# Designing a minibinder for a DUF4125 family protein

The target is a DUF4125 family protein from Candidatus Lokiarchaeota archaeon.

Target sequence: MNNSEKKDKLIDEIVNIELLMFQNVRTSEPSLCQERPNTFRLMREMGHVVLSSETLSSYLKDLKNAKCLNRNLLTEKYARMNNMIPPLKKSSILNDIMIIESIWMKELLLKYSFLQKKNSSYFEKYLSSELETYSDETLKLYLKDITEAKEYKRNLAEERYLYLFKKLGYSSLDDVDKKFSH

Starting binder: MKKLSKKEKKEIKKEAHDLFVKFLIALISKSGGVLDEKEMILWDKFQKLLKKVKSVKQVEKIADKLFKAFEKGASDEDIEKLLDELEKEFK

Backbone model:
Amino acid sequence: MNNSEKKDKLIDEIVNIELLMFQNVRTSEPSLCQERPNTFRLMREMGHVVLSSETLSSYLKDLKNAKCLNRNLLTEKYARMNNMIPPLKKSSILNDIMIIESIWMKELLLKYSFLQKKNSSYFEKYLSSELETYSDETLKLYLKDITEAKEYKRNLAEERYLYLFKKLGYSSLDDVDKKFSH
Amino acid sequence: MKKLSKKEKKEIKKEAHDLFVKFLIALISKSGGVLDEKEMILWDKFQKLLKKVKSVKQVEKIADKLFKAFEKGASDEDIEKLLDELEKEFK
């Protein structure tokens, strides 16, 4: 099994656990759950694909540990997104991650006309809430991944969107921008 | 009922896919780059609706109604109601 196949299998295992956690967050509408799996998987894959196998392996361990402890990390994330509970952790590593990721998202939203949303605050709350559920080891590995990407002049927010739109049949974000801005 | 040619089916599929992506872009633009749970539901419902269309005219009708609602500042709940009504209309 080559490295790309190993990473794909790792992401599949991660997203399977996340989907089970996601389904346990819902409250009332069974028919809606039948429609979520494909979209939910794509949104989670999009976030995971830009990370190293080392970071993903550590996150999978976090998910398995949470499951053993009867924690639902997605419930915790959504509770944090809605300010329903106090912060799960305080971490300078989390803050350092958010600095880099916020700059990347702001750059991305300005680069493409089809993304003419200049306020990144929802994304920032979404990501910080998720990172609060990560172990310190996973946060360290995440910061290493994005610091290396920044050093090589990459924007991983852009790479997430490229992954999404390639799955939707486009070769580049420029192609998407040309087609959907007019 | 008239059978659809291979060319007509391909055109319908292309137009439906373009509308599907345009809807995603509208949701992303509203939410600042990430779909929340409600918006994932809306996108899944829209995909289900688009699988039922049998003509480009039906795709255009859906697009007209949907984006007029966006222009009027329709809420996510208003959009969901509209998608449910359109799904009942197409069998």
């Amino acid at each position: 099994m080559n490295n790309s196949e190993k990473k794909d299998k790792l992401i599949d295992e991660i997203v399977n656990i996340e989907l089970l956690m996601f389904q346990n967050v819902r409250t009332s509408e069974p028919s809606l759950c039948q429609e979520r799996p494909n979209t939910f998987r794509l949104m989670r894959e999009m976030g995971h694909v830009v990370l190293s196998s080392e970071t993903l392996s550590s996150y999978l361990k976090d998910l398995k540990n949470a499951k053993c402890l009867n924690r639902n990390l997605l419930t915790e994330k959504y509770a944090r997104m809605n300010n329903m509970i106090p912060p799960l952790k305080k971490s300078s590593i989390l803050n350092d991650i958010m600095i880099i990721e916020s700059i990347w998202m702001k750059e991305l939203l300005l680069k493409y006309s089809f993304l003419q949303k200049k306020n990144s605050s929802y994304f920032e709350k979404y990501l910080s809430s998720e990172l609060e559920t990560y172990s310190d080891e996973t946060l360290k590995l995440y910061l290493k991944d994005i610091t290396e990407a920044k050093e090589y002049k990459r924007n991983l927010a852009e790479e997430r969107y490229l992954y999404l739109f390639k799955k939707l049949g486009y070769s580049s974000l420029d192609d998407v921008d040309k087609k959907f801005s007019h | 009922m008239k059978k659809l040619s291979k060319k007509e089916k391909k055109e319908i599929k292309k137009e439906a896919h373009d509308l599907f992506v345009k809807f995603l872009i509208a949701l992303i633009s509203k939410s600042g780059g990430v779909l929340d749970e409600k918006e994932m539901i809306l996108w899944d419902k829209f995909q289900k609706l688009l699988k039922k269309v049998k003509s480009v005219k039906q795709v255009e009708k859906i697009a007209d109604k949907l984006f007029k609602a966006f222009e009027k500042g329709a809420s996510d709940e208003d959009i969901e109601k509209l998608l449910d009504e359109l799904e009942k209309e197409f069998k």

Nothing here is measured in a lab: the structures are computed, and every effect is a prediction drawn from them.

## The binder's loop and flanking helices

Is the design with Leu35Met and Ile41Val predicted to be a stronger binder?

Prediction: No, it binds about as well as the starting design. In the loop, Met35 rests on the target's Met43 just as leucine does. In helix 2, Val41 trades a faint contact with the target's Arg36 for packing on Leu32. Both side chains remain hydrophobic, and neither edit is kept.

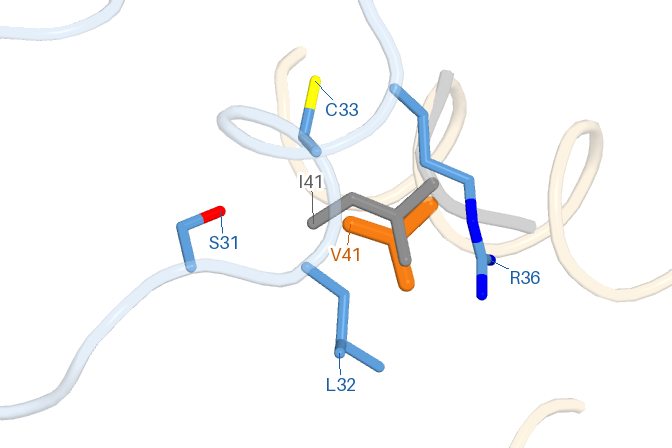
Ile41Val near the target's Leu32 and Arg36, with the old side chain gray, the new one orange and target residues blue. These views use one predicted model apiece and draw its polar contacts as dashes; the text goes by what most predictions agree on, which may be fewer bonds.

How does Lys30Pro alter the modelled interaction with the target?

Prediction: It diminishes it. Lys30, in helix 1, has no lasting target contact, and proline only grazes the target's Lys118, Asn119 and Tyr122. Proline lacks the backbone NH that a helix uses for hydrogen bonding, so it may distort this segment. Nearby, the binder's Val34 loses its packing on the target's Tyr122.

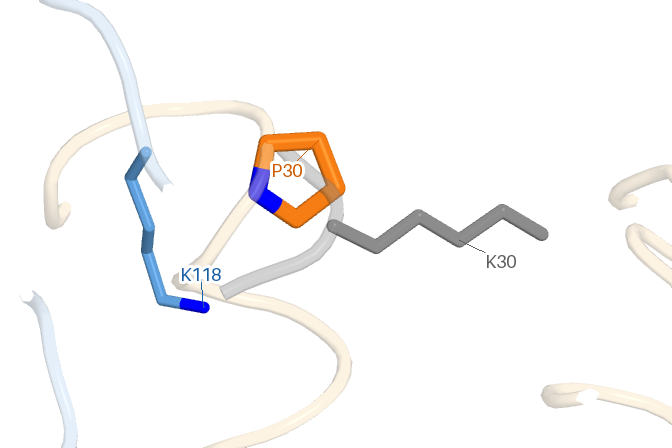
Lys30Pro beside the target's Lys118.

Would one anticipate weaker binding from Ile25Phe with Ser29Leu?

Prediction: Yes, far weaker. Before these helix 1 edits, Ile25 nestles against the target's Phe114, Phe165 and Phe180, and Ser29 hydrogen-bonds to the backbone of Phe114. Afterwards, the binder cannot be placed reliably. A phenyl ring may crowd that aromatic cluster, and leucine's side chain cannot hydrogen-bond, but their effects cannot be separated.

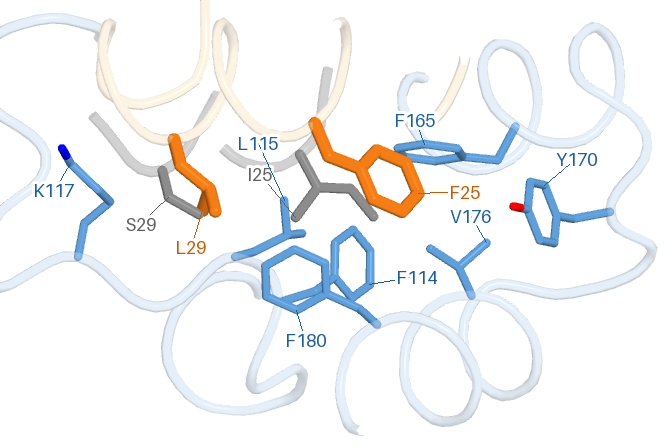
Ile25Phe and Ser29Leu with the target's Phe114, Leu115, Phe165 and Phe180.

Where does Ser29Arg with Asp36Gly belong: predicted stronger binder, weaker binder or no change?

Prediction: Stronger binder. In place of serine's hydrogen bond, Arg29 lays its long side chain against the target's Phe114 and Leu115. In the loop, Asp36 only brushes the target's Tyr122, and Gly36 only brushes Met43 and Tyr126. The added packing is a plausible cause, though glycine's flexibility may also contribute. Both edits enter the working design.

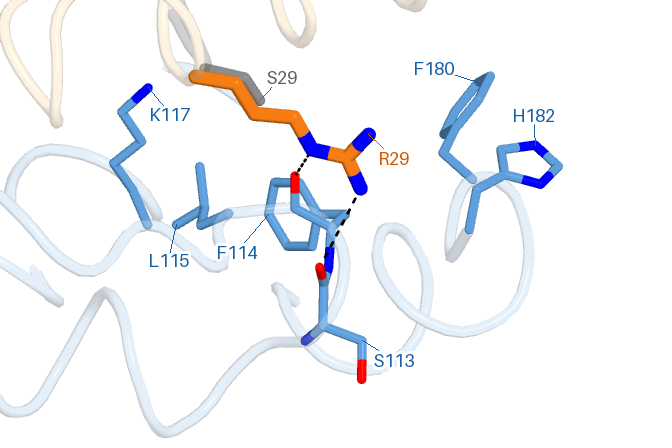
Ser29Arg beside the target's Ser113, Phe114 and Leu115.

Is the Arg29His design predicted to bind more strongly than the working design?

Prediction: No, it is a weaker binder. His29 hydrogen-bonds to the backbone of the target's Phe114 but gives up arginine's packing on Phe114 and Leu115. That single bond apparently cannot replace the reach of a long, flexible side chain, so Arg29 stays.

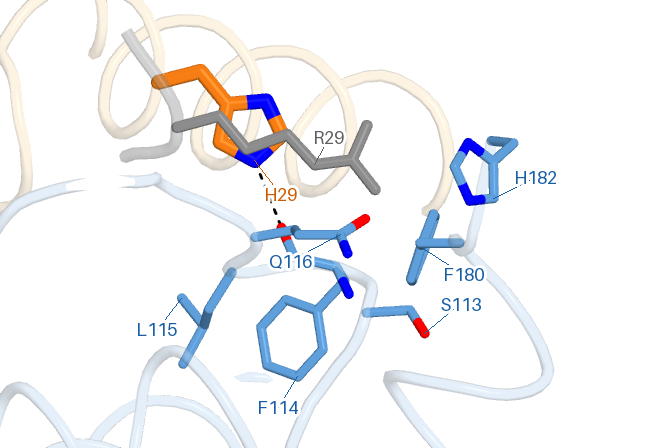
Arg29His beside the target's Phe114 and Leu115.

## Around the target's Arg36 and Thr39

What do Gly36Met and Asp44Ser do to the modelled interaction?

Prediction: They leave it essentially unaltered. Met36 reaches from the loop to the target's Met81 and Tyr122, which glycine does not. In helix 2, Ser44 keeps aspartate's contact with the target's Arg36 and adds a hydrogen bond to Thr39. These additions bring no clear gain, and neither edit is kept.

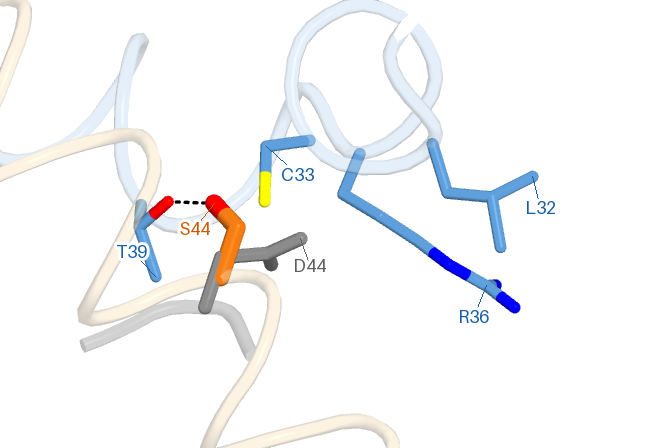
Asp44Ser near the target's Arg36 and Thr39.

Would one anticipate the Gln47His design to bind less well than the working design?

Prediction: No, one would anticipate better binding. Gln47, in helix 2, skims the target's Thr39, and histidine merely skims Arg36, so their own contacts do not explain the gain. The binder's Ile41 now packs on the target's Phe22, which hints at an indirect effect. His47 joins the working design.

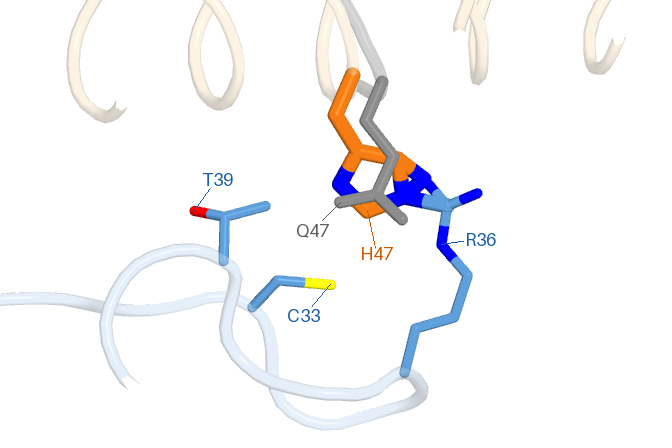
Gln47His near the target's Arg36 and Thr39.

## The target-facing sides of the helices

Does Asp18Glu with Arg29Trp count as a predicted stronger binder, a weaker binder or no change?

Prediction: Weaker binder. Glu18, in helix 1, preserves the salt bridge to the target's Lys179 and adds packing there. In the current working design, Arg29 hydrogen-bonds to the target backbone at Ser113, Phe114 and Gln116, besides packing on Phe114 and Leu115. Trp29 bonds and packs only with Gln116. That loss is the likelier cause, though the edits come together.

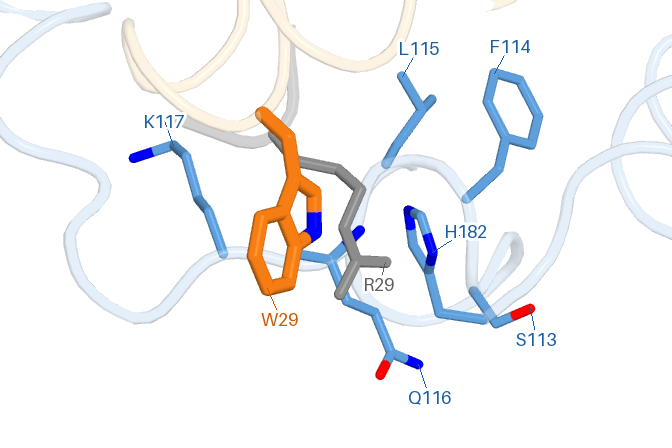
Arg29Trp beside the target's Ser113, Phe114, Leu115 and Gln116.

Is the Ile41Lys design predicted to be a stronger binder?

Prediction: No, it is weaker. Ile41 lies against the target's Phe22 and Arg26, whereas lysine finds no stable partner. A positive charge probably suits this spot poorly, with a hydrophobic ring on one side and another positive charge on the other.

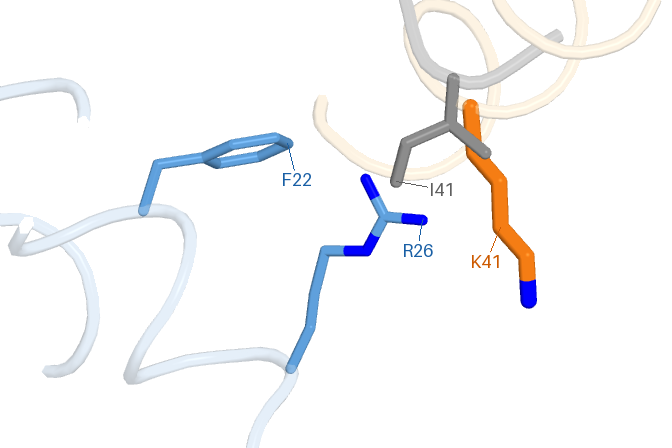
Ile41Lys near the target's Phe22 and Arg26.

How does Arg29Ser change the modelled interaction?

Prediction: The interaction is diminished. Serine retains the hydrogen bond to the backbone of the target's Phe114, but loses those to Ser113 and Gln116, along with the packing on Phe114 and Leu115. Because Gly36 is still present, this reversal shows that arginine itself contributes to the predicted binding.

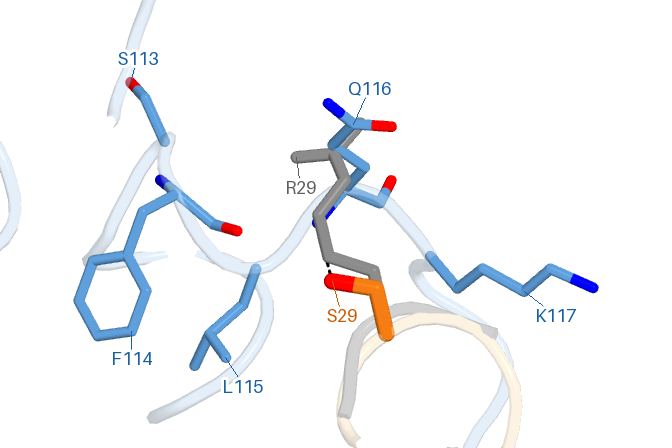
Arg29Ser beside the target's Ser113, Phe114, Leu115 and Gln116.

Would one anticipate weaker binding from Asp18Glu with Ile28Glu?

Prediction: Yes, much weaker. Glu18 again holds the salt bridge to the target's Lys179. Further along helix 1, Glu28 touches the target's Leu115 and Tyr161, as isoleucine does, and even hydrogen-bonds to Tyr161. Stripping water from a carboxylate in such hydrophobic surroundings probably costs more than that bond repays, although Glu18 cannot be cleared of a share.

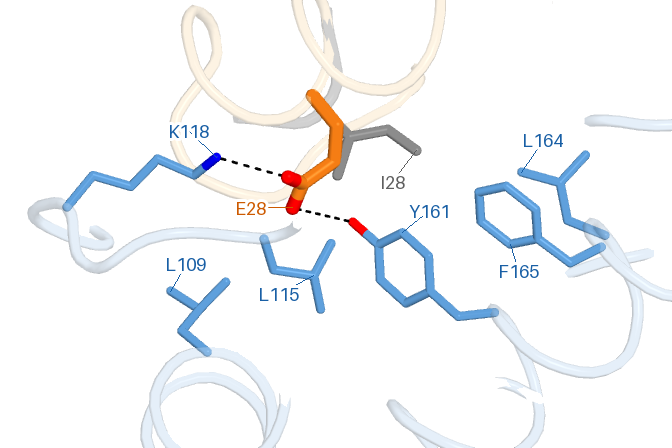
Ile28Glu among the target's Leu115, Tyr161, Leu164 and Phe165.

## The loop and the start of helix 2

Which bin fits Val34Tyr with Glu37Ser: predicted stronger binder, weaker binder or no change?

Prediction: Weaker binder. Tyr34 keeps valine's contacts with the target's Tyr122, Phe123 and Tyr126, and adds Met81. Ser37 still touches the target's Phe22 and Tyr78, but lacks glutamate's salt bridge to Lys77, hydrogen bond to Tyr126 and packing on Met43. The binder also shifts on the target. The lost polar bonds, tyrosine's bulk or both could be responsible.

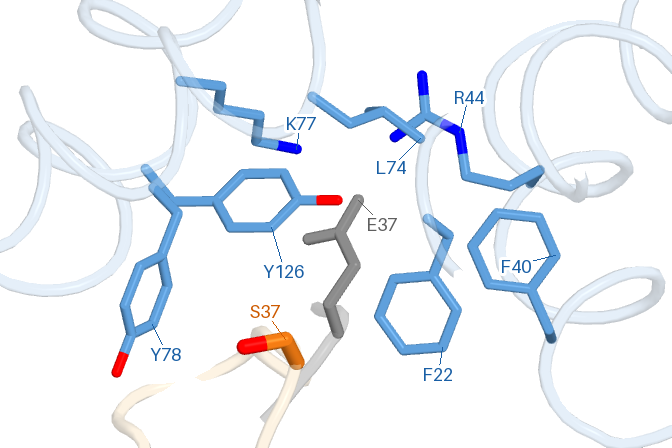
Glu37Ser among the target's Phe22, Lys77, Tyr78 and Tyr126.

Is the Val34Asn design predicted to bind more strongly?

Prediction: No, it binds about as well. Asn34 sits against the same three target rings, Tyr122, Phe123 and Tyr126. This loop position seems to accept a small side chain whether polar or hydrophobic. The working design keeps valine.

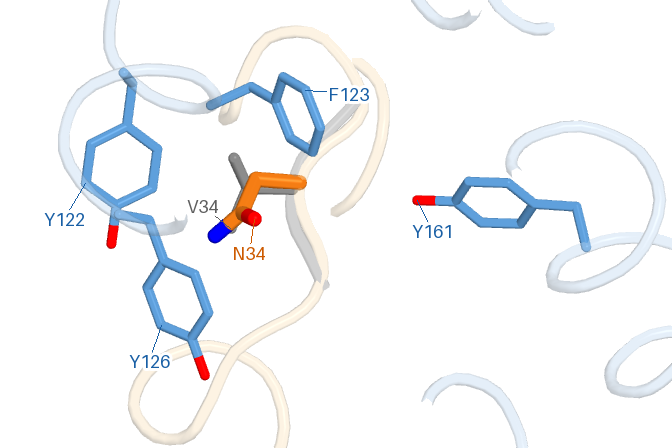
Val34Asn against the target's Tyr122, Phe123 and Tyr126.

What effect do Leu35Phe and Met40Asn have on the modelled interaction?

Prediction: They enhance it. Leu35 here packs only on the target's Leu164, while the larger Phe35 spans Met43, Met46 and Leu164. In helix 2, Asn40 keeps methionine's packing on the target's Thr39, Phe40 and Met43, and its amide allows hydrogen bonds to Thr39 and the backbone of Phe40. Either change could explain the gain, and both enter the working design.

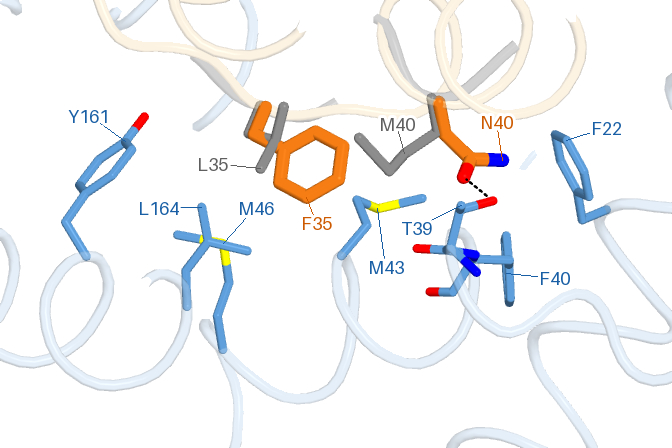
Leu35Phe and Met40Asn with the target's Thr39, Phe40, Met43, Met46 and Leu164.

Would one anticipate the design with Ile28Leu and Glu37Tyr to bind less well than the working design?

Prediction: Yes, weaker binding is anticipated. Leu28 meets the target's Tyr161 as isoleucine does. Tyr37 packs on the target's Phe22, Val25 and Tyr78, but forfeits glutamate's salt bridges to Arg44 and Lys77 and its hydrogen bond to Tyr126. Losing the charge is the likelier cause, though neither edit is tested alone.

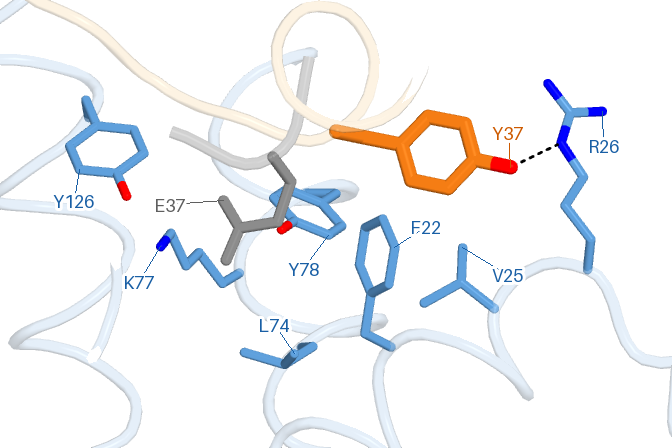
Glu37Tyr among the target's Phe22, Val25, Lys77, Tyr78 and Tyr126.

## The whole interface

The best design carries Ser29Arg, Leu35Phe, Asp36Gly, Met40Asn and Gln47His. It is predicted to bind far better than the starting design, and its interface is modelled with confidence.

Final binder: MKKLSKKEKKEIKKEAHDLFVKFLIALIRKSGGVFGEKENILWDKFHKLLKKVKSVKQVEKIADKLFKAFEKGASDEDIEKLLDELEKEFK

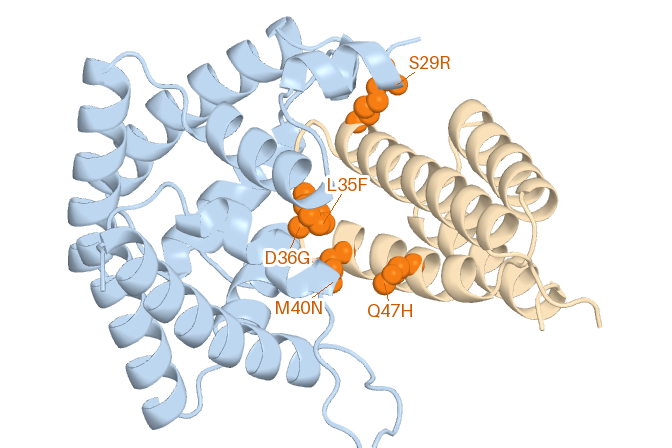
The final complex, with the target pale blue, the binder pale orange and the side chains that differ from the start as orange spheres.

What does this target want from a binder? Along helix 1, the predictions favor a hydrophobic face, with Val21, Leu24, Ile25 and Ile28 covering the target's Phe114, Tyr161, Leu164, Phe165, Leu168 and Phe180. The binder's Asp18 pairs with the target's Lys179. At position 29, arginine both packs and hydrogen-bonds to the target backbone, and it fares better than serine or histidine.

In the loop and helix 2, the predictions favor a small residue at binder position 34, the combination of hydrophobic Phe35 and hydrogen-bonding Asn40, and an acidic Glu37 facing the target's Arg44 and Lys77. The binder's Ile41 covers the target's Phe22, and Trp43 lies on Thr39, Leu42 and Leu168. His47 is favored for reasons that remain unclear.

The predictions argue against proline at binder position 30 and lysine at 41. On the evidence of paired edits only, they also discourage a charge at 28, losing the acid at 37, tryptophan at 29, and Phe25 combined with Leu29.